The target is a PqqD family chaperone of lasso peptide biosynthesis from Pseudomonas.

Target sequence: MSEITLSTHLSRVPDLIATEMDGDLVMMSIEKGQYFGIGGIGSRVWTLLETPMSIADLARIILQEYEVDEVTCQADLLTFAQDLLDHGVVRAS

Starting nanobody, numbered sequentially along the chain: DVQLQASGGGSVQAGGSLRLSCVASQNILILNTMGWYRQVPGSQRERVALIDYDRPEYAGSVEGRFTISRDNAKNSIYLQMNNLKPEDSAVYYCRAVASRIYWGQGTQVTVSS

Predicted structure:
């Protein structure tokens, strides 16, 4: 397991199945056979990942769009990125 | 792994107010969405309100009467329900979207005419 940092780049894995449920995005990794639910700021992060981005750049955009503390935003994005990695919906580089 | 506990339901007369609370057992990330749904027996659950960090969205039937709020430090959301109507009677459920979708135990709201 590689350690991720703010400089880590994330990209979507191909061939995800996604559907909307009650206003939230639900994805399934065919490879892992697990569901992952995304809503709110998480959905905005997913939209931004249409192109590969560093966690630092994701945080910068979220900080511009939401009134959130920088330390909290960065810490939560690192945790969220790890969740995405663990569920097989993104790759890190 | 996340437990949601809803409270604050009860019986009130039409025009009255209630405040619902929902607390999560673990820290909820700012990237996670929370909200309130309600269900009348024999019907599907319907969305009442969502909150994306600090940005609320409401069903048209409750807009202007209900206010959702979120306290990230307490891992909680609230629903202030004003000017209640008999058609607001339902079991109200708290919902969180994290790595999975989590539901709380319902809390009954009963509004008598």
């Amino acid at each position: 397991m590689s350690e991720i940092t703010l400089s880590t780049h994330l990209s979507r894995v191909p061939d995800l199945i996604a559907t909307e449920m009650d206003g939230d995005l639900v994805m399934m990794s065919i490879e892992k056979g697990q569901y992952f639910g995304i809503g709110g700021i998480g959905s905005r992060v997913w939209t931004l990942l249409e192109t590969p981005m560093s966690i630092a750049d994701l945080a910068r955009i979220i900080l511009q769009e939401y009134e959130v503390d920088e330390v909290t935003c960065q810490a939560d994005l690192l945790t969220f990125a790890q969740d995405l990695l663990d569920h097989g919906v993104v790759r890190a580089s | 792994d996340v437990q949601l506990q809803a409270s604050g339901g009860g019986s009130v007369q039409a025009g009255g107010s209630l405040r619902l609370s929902c607390v999560a057992s673990q820290n909820i990330l700012i990237l996670n969405t929370m909200g309130w749904y309600r269900q009348v027996p024999g019907s599907q659950r319907e969305r009442v309100a969502l909150i994306d960090y600090d940005r609320p969205e409401y069903a048209g039937s409750v807009e202007g009467r209900f206010t959702i709020s979120r306290d990230n430090a307490k891992n909680s959301i609230y629903l202030q329900m004003n000017n209640l109507k008999p058609e607001d009677s339902a079991v109200y459920y708290c919902r969180a979207v994290a790595s999975r979708i989590y539901w709380g135990q319902g809390t009954q709201v009963t509004v008598s005419s």

Nothing here is measured in a lab: the structures are predictions, and each effect is judged from the computed interface.

## Position 98

The first variant changes A to L at position 98 in the binder's CDR3, and predicted binding is essentially unchanged. A98 only grazes target G37, and leucine finds no lasting partner, although binder L31 gains contact with target V45. The starting sequence remains the working design.

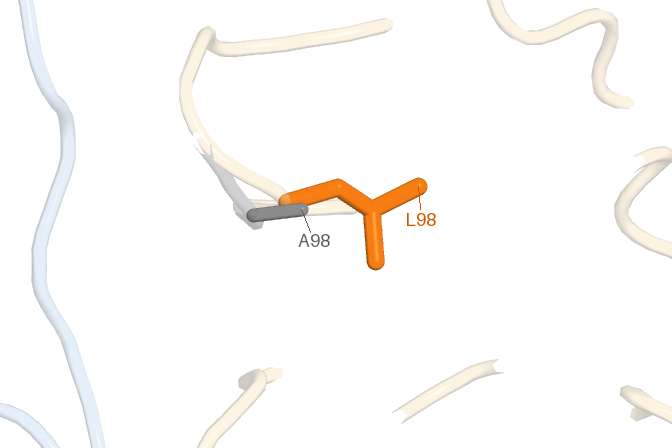
A to L at position 98, with the old side chain gray and the new one orange; target residues, blue in close-ups, are too distant to appear here. Here and below, any dashes link polar atoms that lie close in one sampled model; the text goes by what most predictions agree on, which may be fewer bonds.

## Position 99

Changing S to I at position 99 in CDR3 is predicted to be deleterious. Serine rests against target F36 and makes a backbone-to-backbone hydrogen bond with G37. The variant cannot be placed reliably, so it is only a guess that isoleucine's branching disturbs this pairing.

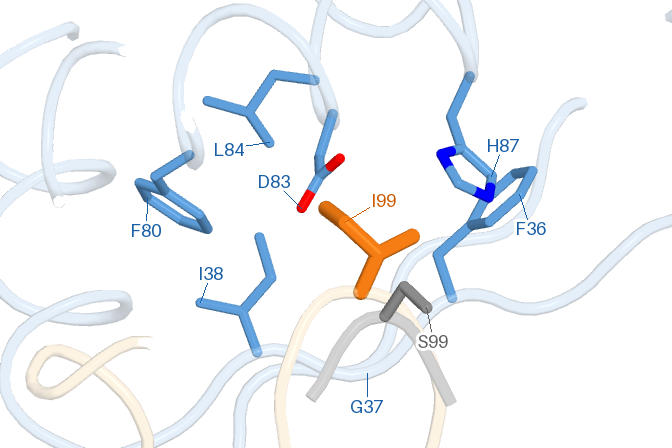
S to I at position 99, near target F36, G37 and H87.

## Positions 29 and 97

L to Y at position 29 in CDR1 and V to I at position 97 in CDR3 together have a negative predicted effect. L29 lies against target D76, T79 and F80, and V97 against G37 and I38. Either larger residue might crowd its site, but there is no dependable model of the complex to tell.

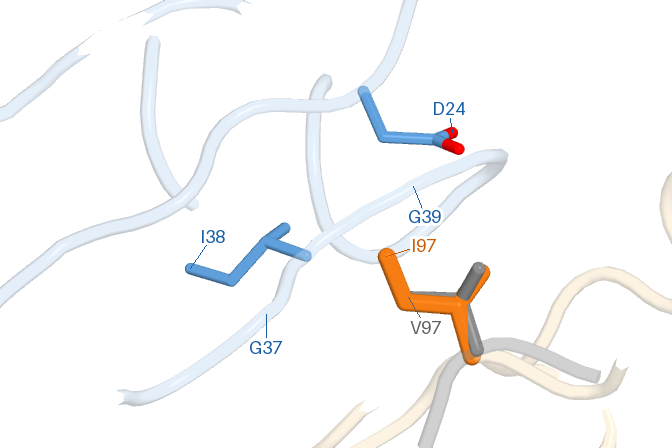
V to I at position 97, beside target G37 and I38.

## Position 33

With T to L at position 33 in CDR1, predicted binding is greatly improved, and this becomes the working design. Threonine hydrogen-bonds to the backbone of target G39 and G40, whereas leucine lies across both. Glycines leave the backbone exposed, and a nonpolar cover may suit that surface better than a hydroxyl does. Elsewhere, binder D52 and R100 gain packing with target Y66 and Y35 respectively, while binder L31 loses its backbone hydrogen bond with target G42.

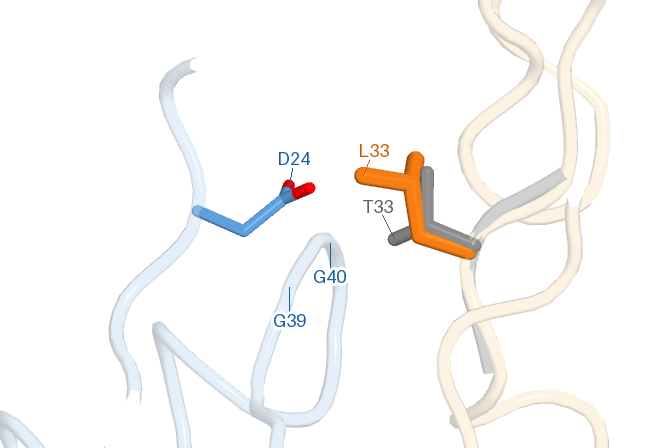
T to L at position 33, with target D24, G39 and G40.

## Positions 53, 97 and 99

This variant combines Y to L at position 53 in CDR2, V to N at position 97 and S to K at position 99. The predicted effect is strongly negative, with no trustworthy placement. Y53 had touched target I41, Y66 and V68 and hydrogen-bonded to the E67 backbone. Losing that ring, or adding an amide and a charge beside target F36 to I38, could be responsible.

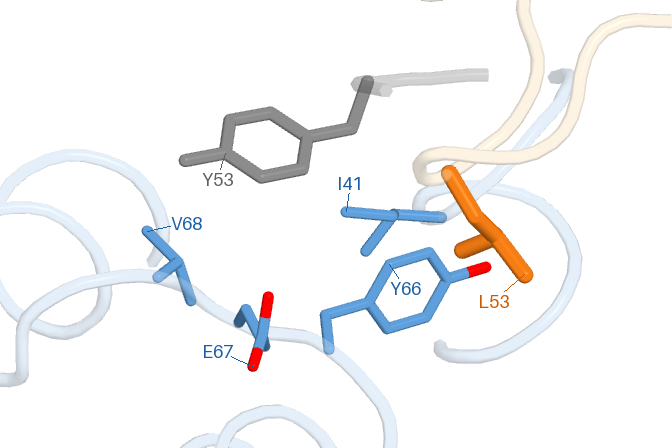
Y to L at position 53, overlaid on the earlier design's pose, with target I41, Y66, E67 and V68.

## Leucine at position 99

On its own, S to L at position 99 sharply reduces predicted binding. The binder's position becomes uncertain, leaving the fate of serine's contacts with target F36 and G37 unknown. Leucine does not branch next to the backbone, so isoleucine's shape cannot account for both results.

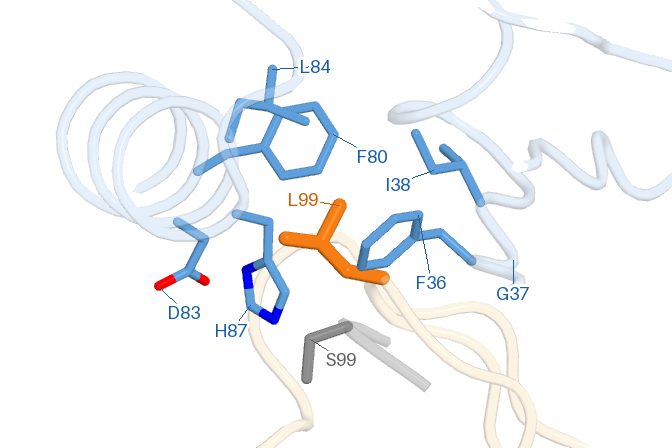
S to L at position 99, among target F36, G37, D83 and H87.

## Position 53

Y to T at position 53 is predicted to be highly deleterious, and no reliable complex emerges. Threonine is probably too short to span target I41, Y66 and V68 or reach the E67 backbone. As a single mutation, it points to Y53 as an anchor.

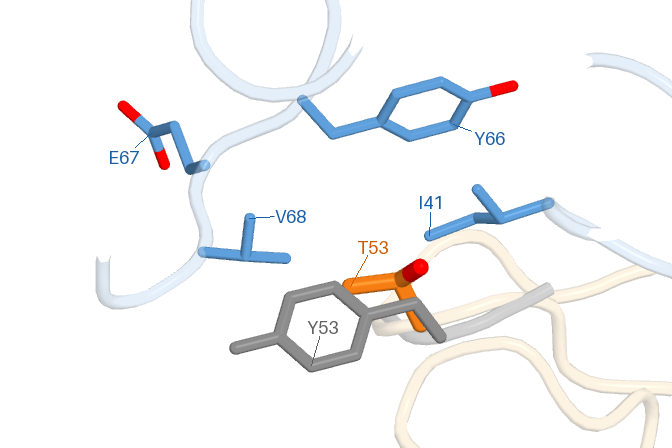
Y to T at position 53, facing target I41, Y66, E67 and V68.

## Positions 31 and 99

Pairing L to F at position 31 in CDR1 with S to L at position 99 reduces predicted binding. F31 occupies much of leucine's site, trading target G42 for V45. L99 keeps the backbone bond to target G37 and reaches I38, D83, L84 and H87. However, binder I30 and R100 lose packing, and Y53 loses its bond to target E67, suggesting that the added bulk unsettles the fit elsewhere.

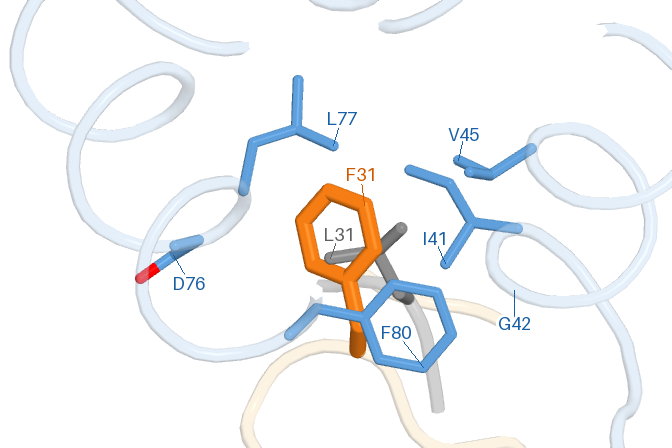
L to F at position 31, with target I41, V45, L77 and F80.

## Positions 55 and 100

R to K at position 55 in CDR2, together with R to Q at position 100 in CDR3, is predicted to be beneficial. Both enter the working design. Like arginine, K55 touches target Y66 and hydrogen-bonds to the E65 backbone. Q100 gives up contact with target Y35, and binder Y53 loses its bond to target E67. These contacts do not explain the gain.

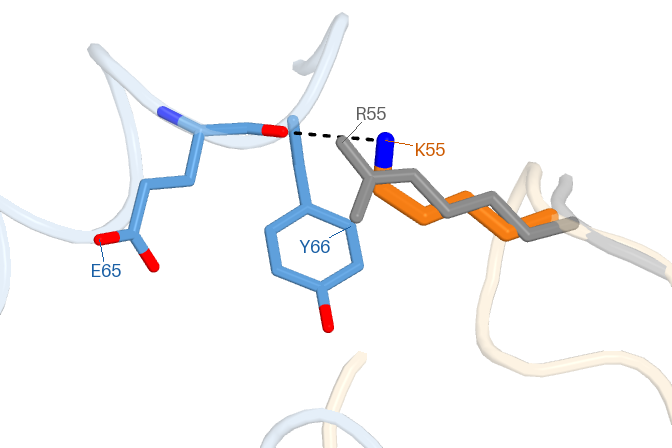
R to K at position 55, next to target E65 and Y66.

## Asparagine at position 33

The predicted effect of L to N at position 33 is strongly negative. Asparagine still covers target G39 and G40, and binder Y37 even gains contact with target D22. Because the two side chains are similar in size, the likely problem is polarity: an amide sheds water here without compensating hydrogen bonds to the target.

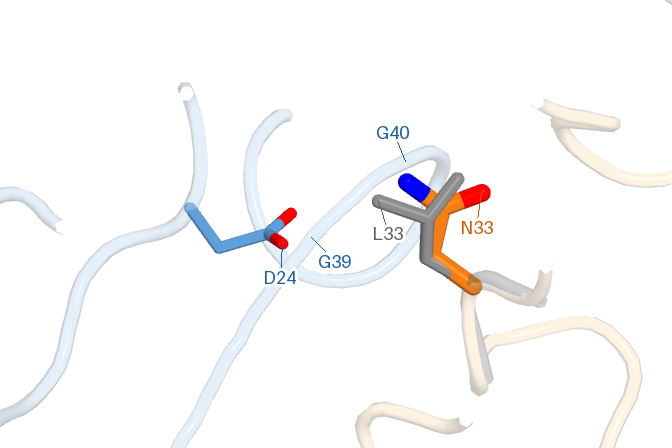
L to N at position 33, with target D24, G39 and G40.

## Positions 29 and 99

When L to V at position 29 accompanies S to Y at position 99, predicted binding is greatly reduced. Y99 gains packing and a hydrogen bond to target D83, but the shorter V29 lets go of target D76, T79 and F80. Binder I30 also loses target C73 and its bond to D76, and binder L31 loses target G42. A loosened CDR1 may outweigh what tyrosine adds.

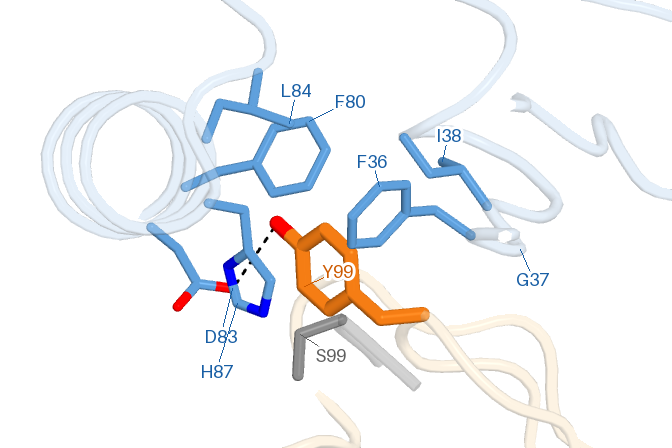
S to Y at position 99, near target F36, D83, L84 and H87.

## Position 97

Mutating V to Y at position 97 is predicted to be very deleterious. Tyrosine retains target G37 and I38 and adds D24, while binder L29 and L31 lose target F80 and G42 respectively. The ring may be too large to sit against this strand without displacing CDR1.

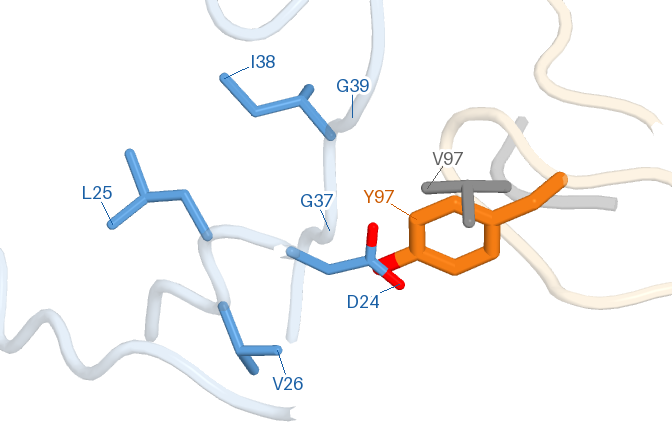
V to Y at position 97, beside target D24, G37 and I38.

## Positions 31, 52 and 95

Here L to R at position 31 joins D to S at position 52 in CDR2 and R to L at position 95 in CDR3. Predicted binding falls steeply, and the binding geometry is unresolved. Arginine brings charge to a largely nonpolar site around target I41, L77 and F80. The variant also removes the aspartate that hydrogen-bonds to target Y66 and the I41 backbone, and the salt bridge to target D24. Any of these could contribute.

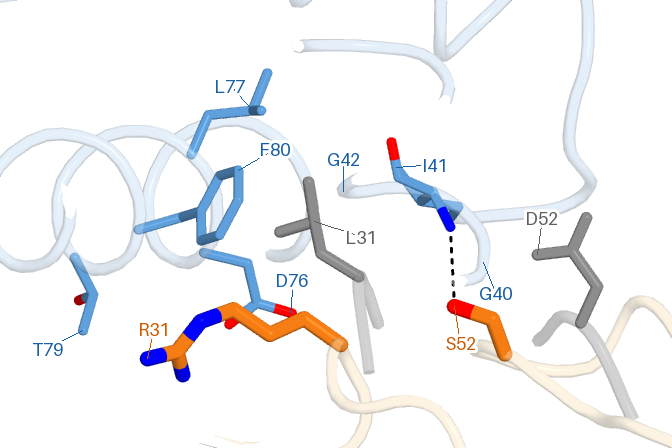
L to R at position 31 and D to S at position 52, with target G40, I41, D76 and F80.

## Position 31

L to T at position 31 has a positive predicted effect and is carried forward. Threonine keeps target I41 and F80 but gives up G42, D76 and L77. No new contact accounts for the gain; perhaps a smaller residue lets the surrounding loop settle more comfortably.

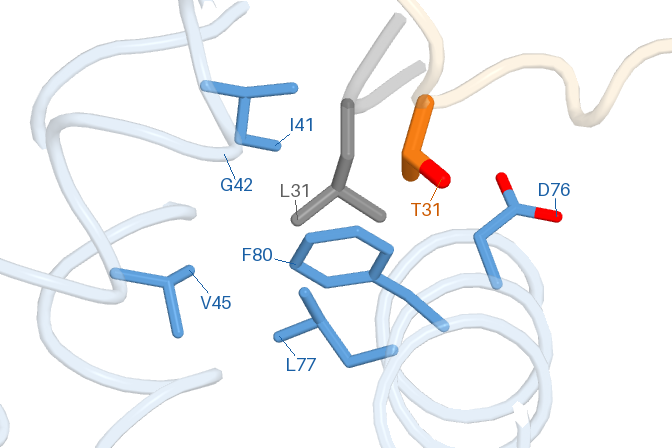
L to T at position 31, among target I41, G42, L77 and F80.

## Positions 31 and 99 revisited

T to F at position 31 with S to L at position 99 leaves predicted binding much reduced. F31 adds target G42, V45, D76 and L77. Where S99 now only skims the target, L99 pairs with the G37 backbone and meets I38, D83, L84 and H87. As with this pairing earlier, broader contact does not mean a better predicted fit.

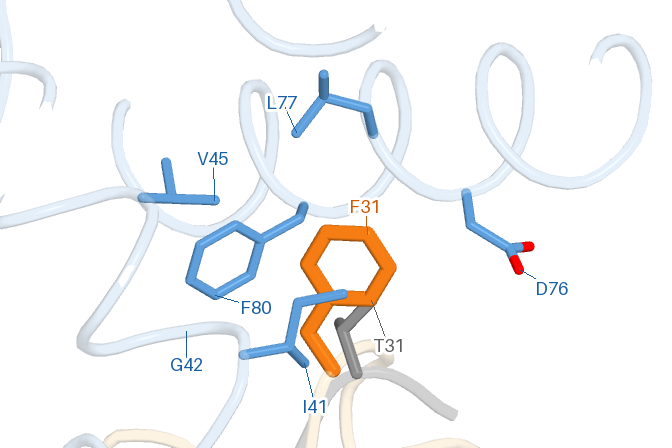
T to F at position 31, with target I41, V45, L77 and F80.

## Positions 33, 55 and 100

The combination of L to I at position 33, K to R at position 55 and Q to I at position 100 is predicted to be strongly deleterious. It yields no credible bound arrangement. Earlier working designs accommodate R55, and Q100 has no stable partner, so suspicion falls on the altered shape over target G39 and G40, though that mutation is not isolated.

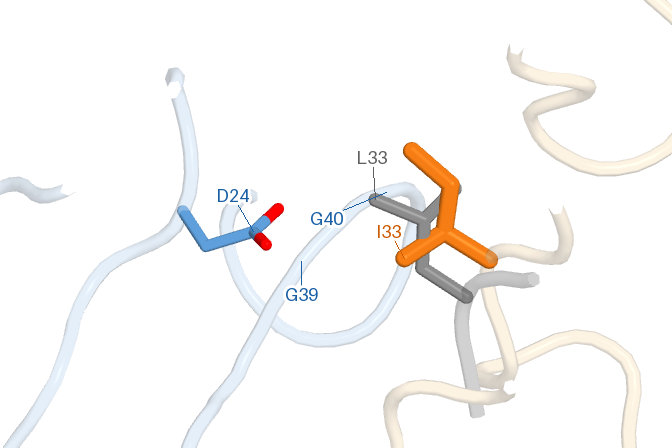
L to I at position 33, near target D24, G39 and G40.

## Positions 30, 54 and 99

With I to P at position 30 in CDR1, D to R at position 54 in CDR2 and S to L at position 99, predicted binding is improved. All three join the working design. P30 keeps contact with target D76 and may stiffen the loop. R54 exchanges aspartate's contacts with target E67 for packing against V68, plausibly easing repulsion near an acidic loop. L99 meets target F36, D83 and H87 and restores the G37 backbone bond. Since L99 alone is predicted to harm an earlier design, its value probably depends on the other residues.

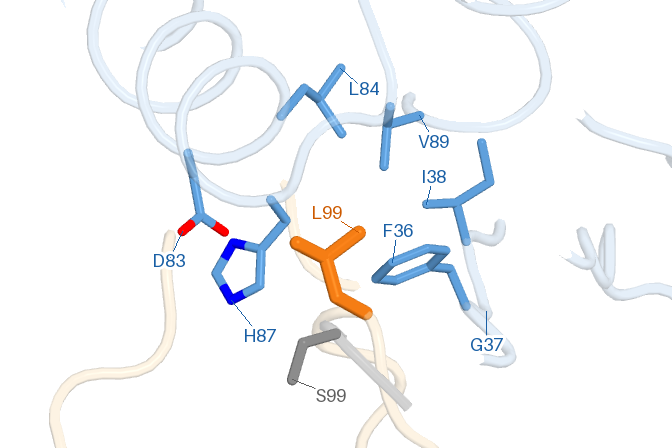
S to L at position 99, with target F36, G37, D83 and H87.

## Positions 29, 31 and 54

L to H at position 29, T to M at position 31 and R to H at position 54 jointly reduce predicted binding. H29 adds hydrogen bonds to target T79 and the D76 and F80 backbone, M31 reaches target L77, and H54 trades target V68 for Y66 and E67. The contacts offer no clear cause, though burying a polar residue at 29 or enlarging 31 could be costly.

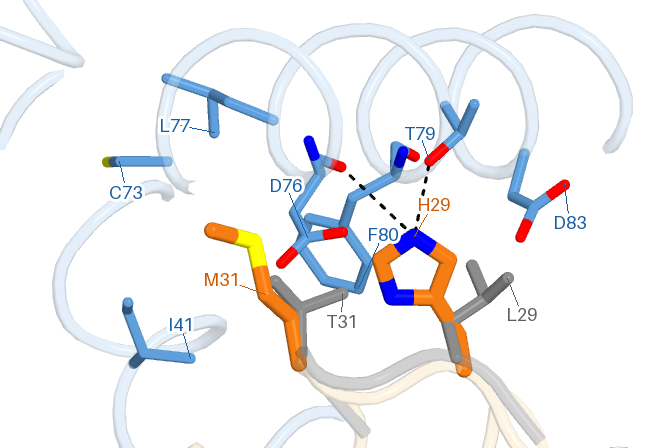
T to M at position 31 and L to H at position 29, by target D76, L77, T79 and F80.

## Positions 31 and 33

For T to I at position 31 plus L to I at position 33, the predicted effect is strongly negative. I31 adds target L77 and I33 touches target G39 as leucine does, so the contacts reveal little. Both variants containing I33 fare poorly, hinting that branching next to the backbone fits badly there, but bulk at 31 may also matter.

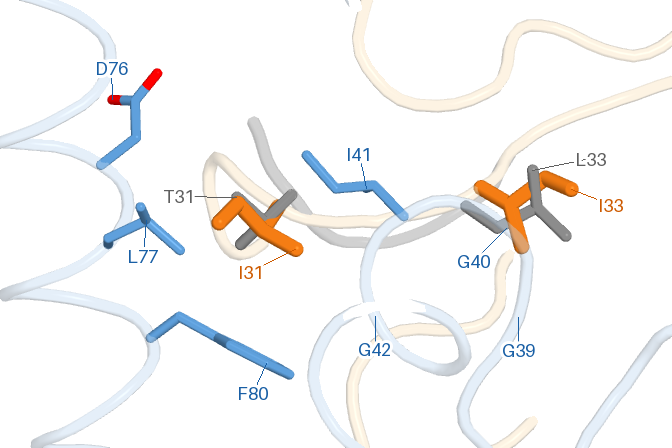
T to I at position 31 and L to I at position 33, with target G39, I41, L77 and F80.

## The resulting design

The best design is the working design that gains P30, R54 and L99 on top of T31, L33, K55 and Q100. Its interface is modelled with confidence, and predicted binding is greatly improved over the start.

Final sequence: DVQLQASGGGSVQAGGSLRLSCVASQNILPTNLMGWYRQVPGSQRERVALIDYRKPEYAGSVEGRFTISRDNAKNSIYLQMNNLKPEDSAVYYCRAVALQIYWGQGTQVTVSS

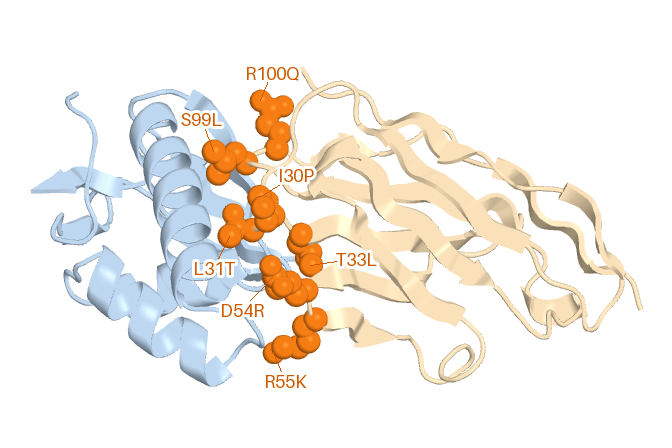
The whole final complex, with the target pale blue, the binder pale orange and side chains that differ from the start as orange spheres.

## What this target wants

The predictions favor leucine at binder position 33, over the target's G39 and G40 loop, and tyrosine at 53, against target I41, Y66 and V68. They prefer compact residues nearby: threonine at 31, between target I41 and F80, and valine at 97, on target G37 and I38. Single mutations support each of these choices.

L29 lies along the target helix around F80. Polar contacts come from binder D52 to target I41 and Y66, binder R95 to target D24, and framework R47 to the target D22 backbone. These are sensible to retain, though none is tested alone. P30, R54, K55, L99 and Q100 are favored only within their combinations.

The predictions argue against a polar residue at 33, and less certainly isoleucine, and against shortening 53 or putting a large ring at 97. Added bulk at 31 appears only in unfavorable variants, and enlarging 99 is unfavorable except alongside P30, T31 and R54. On this surface, they favor a fit that keeps all three loops seated over extra contacts at any one position.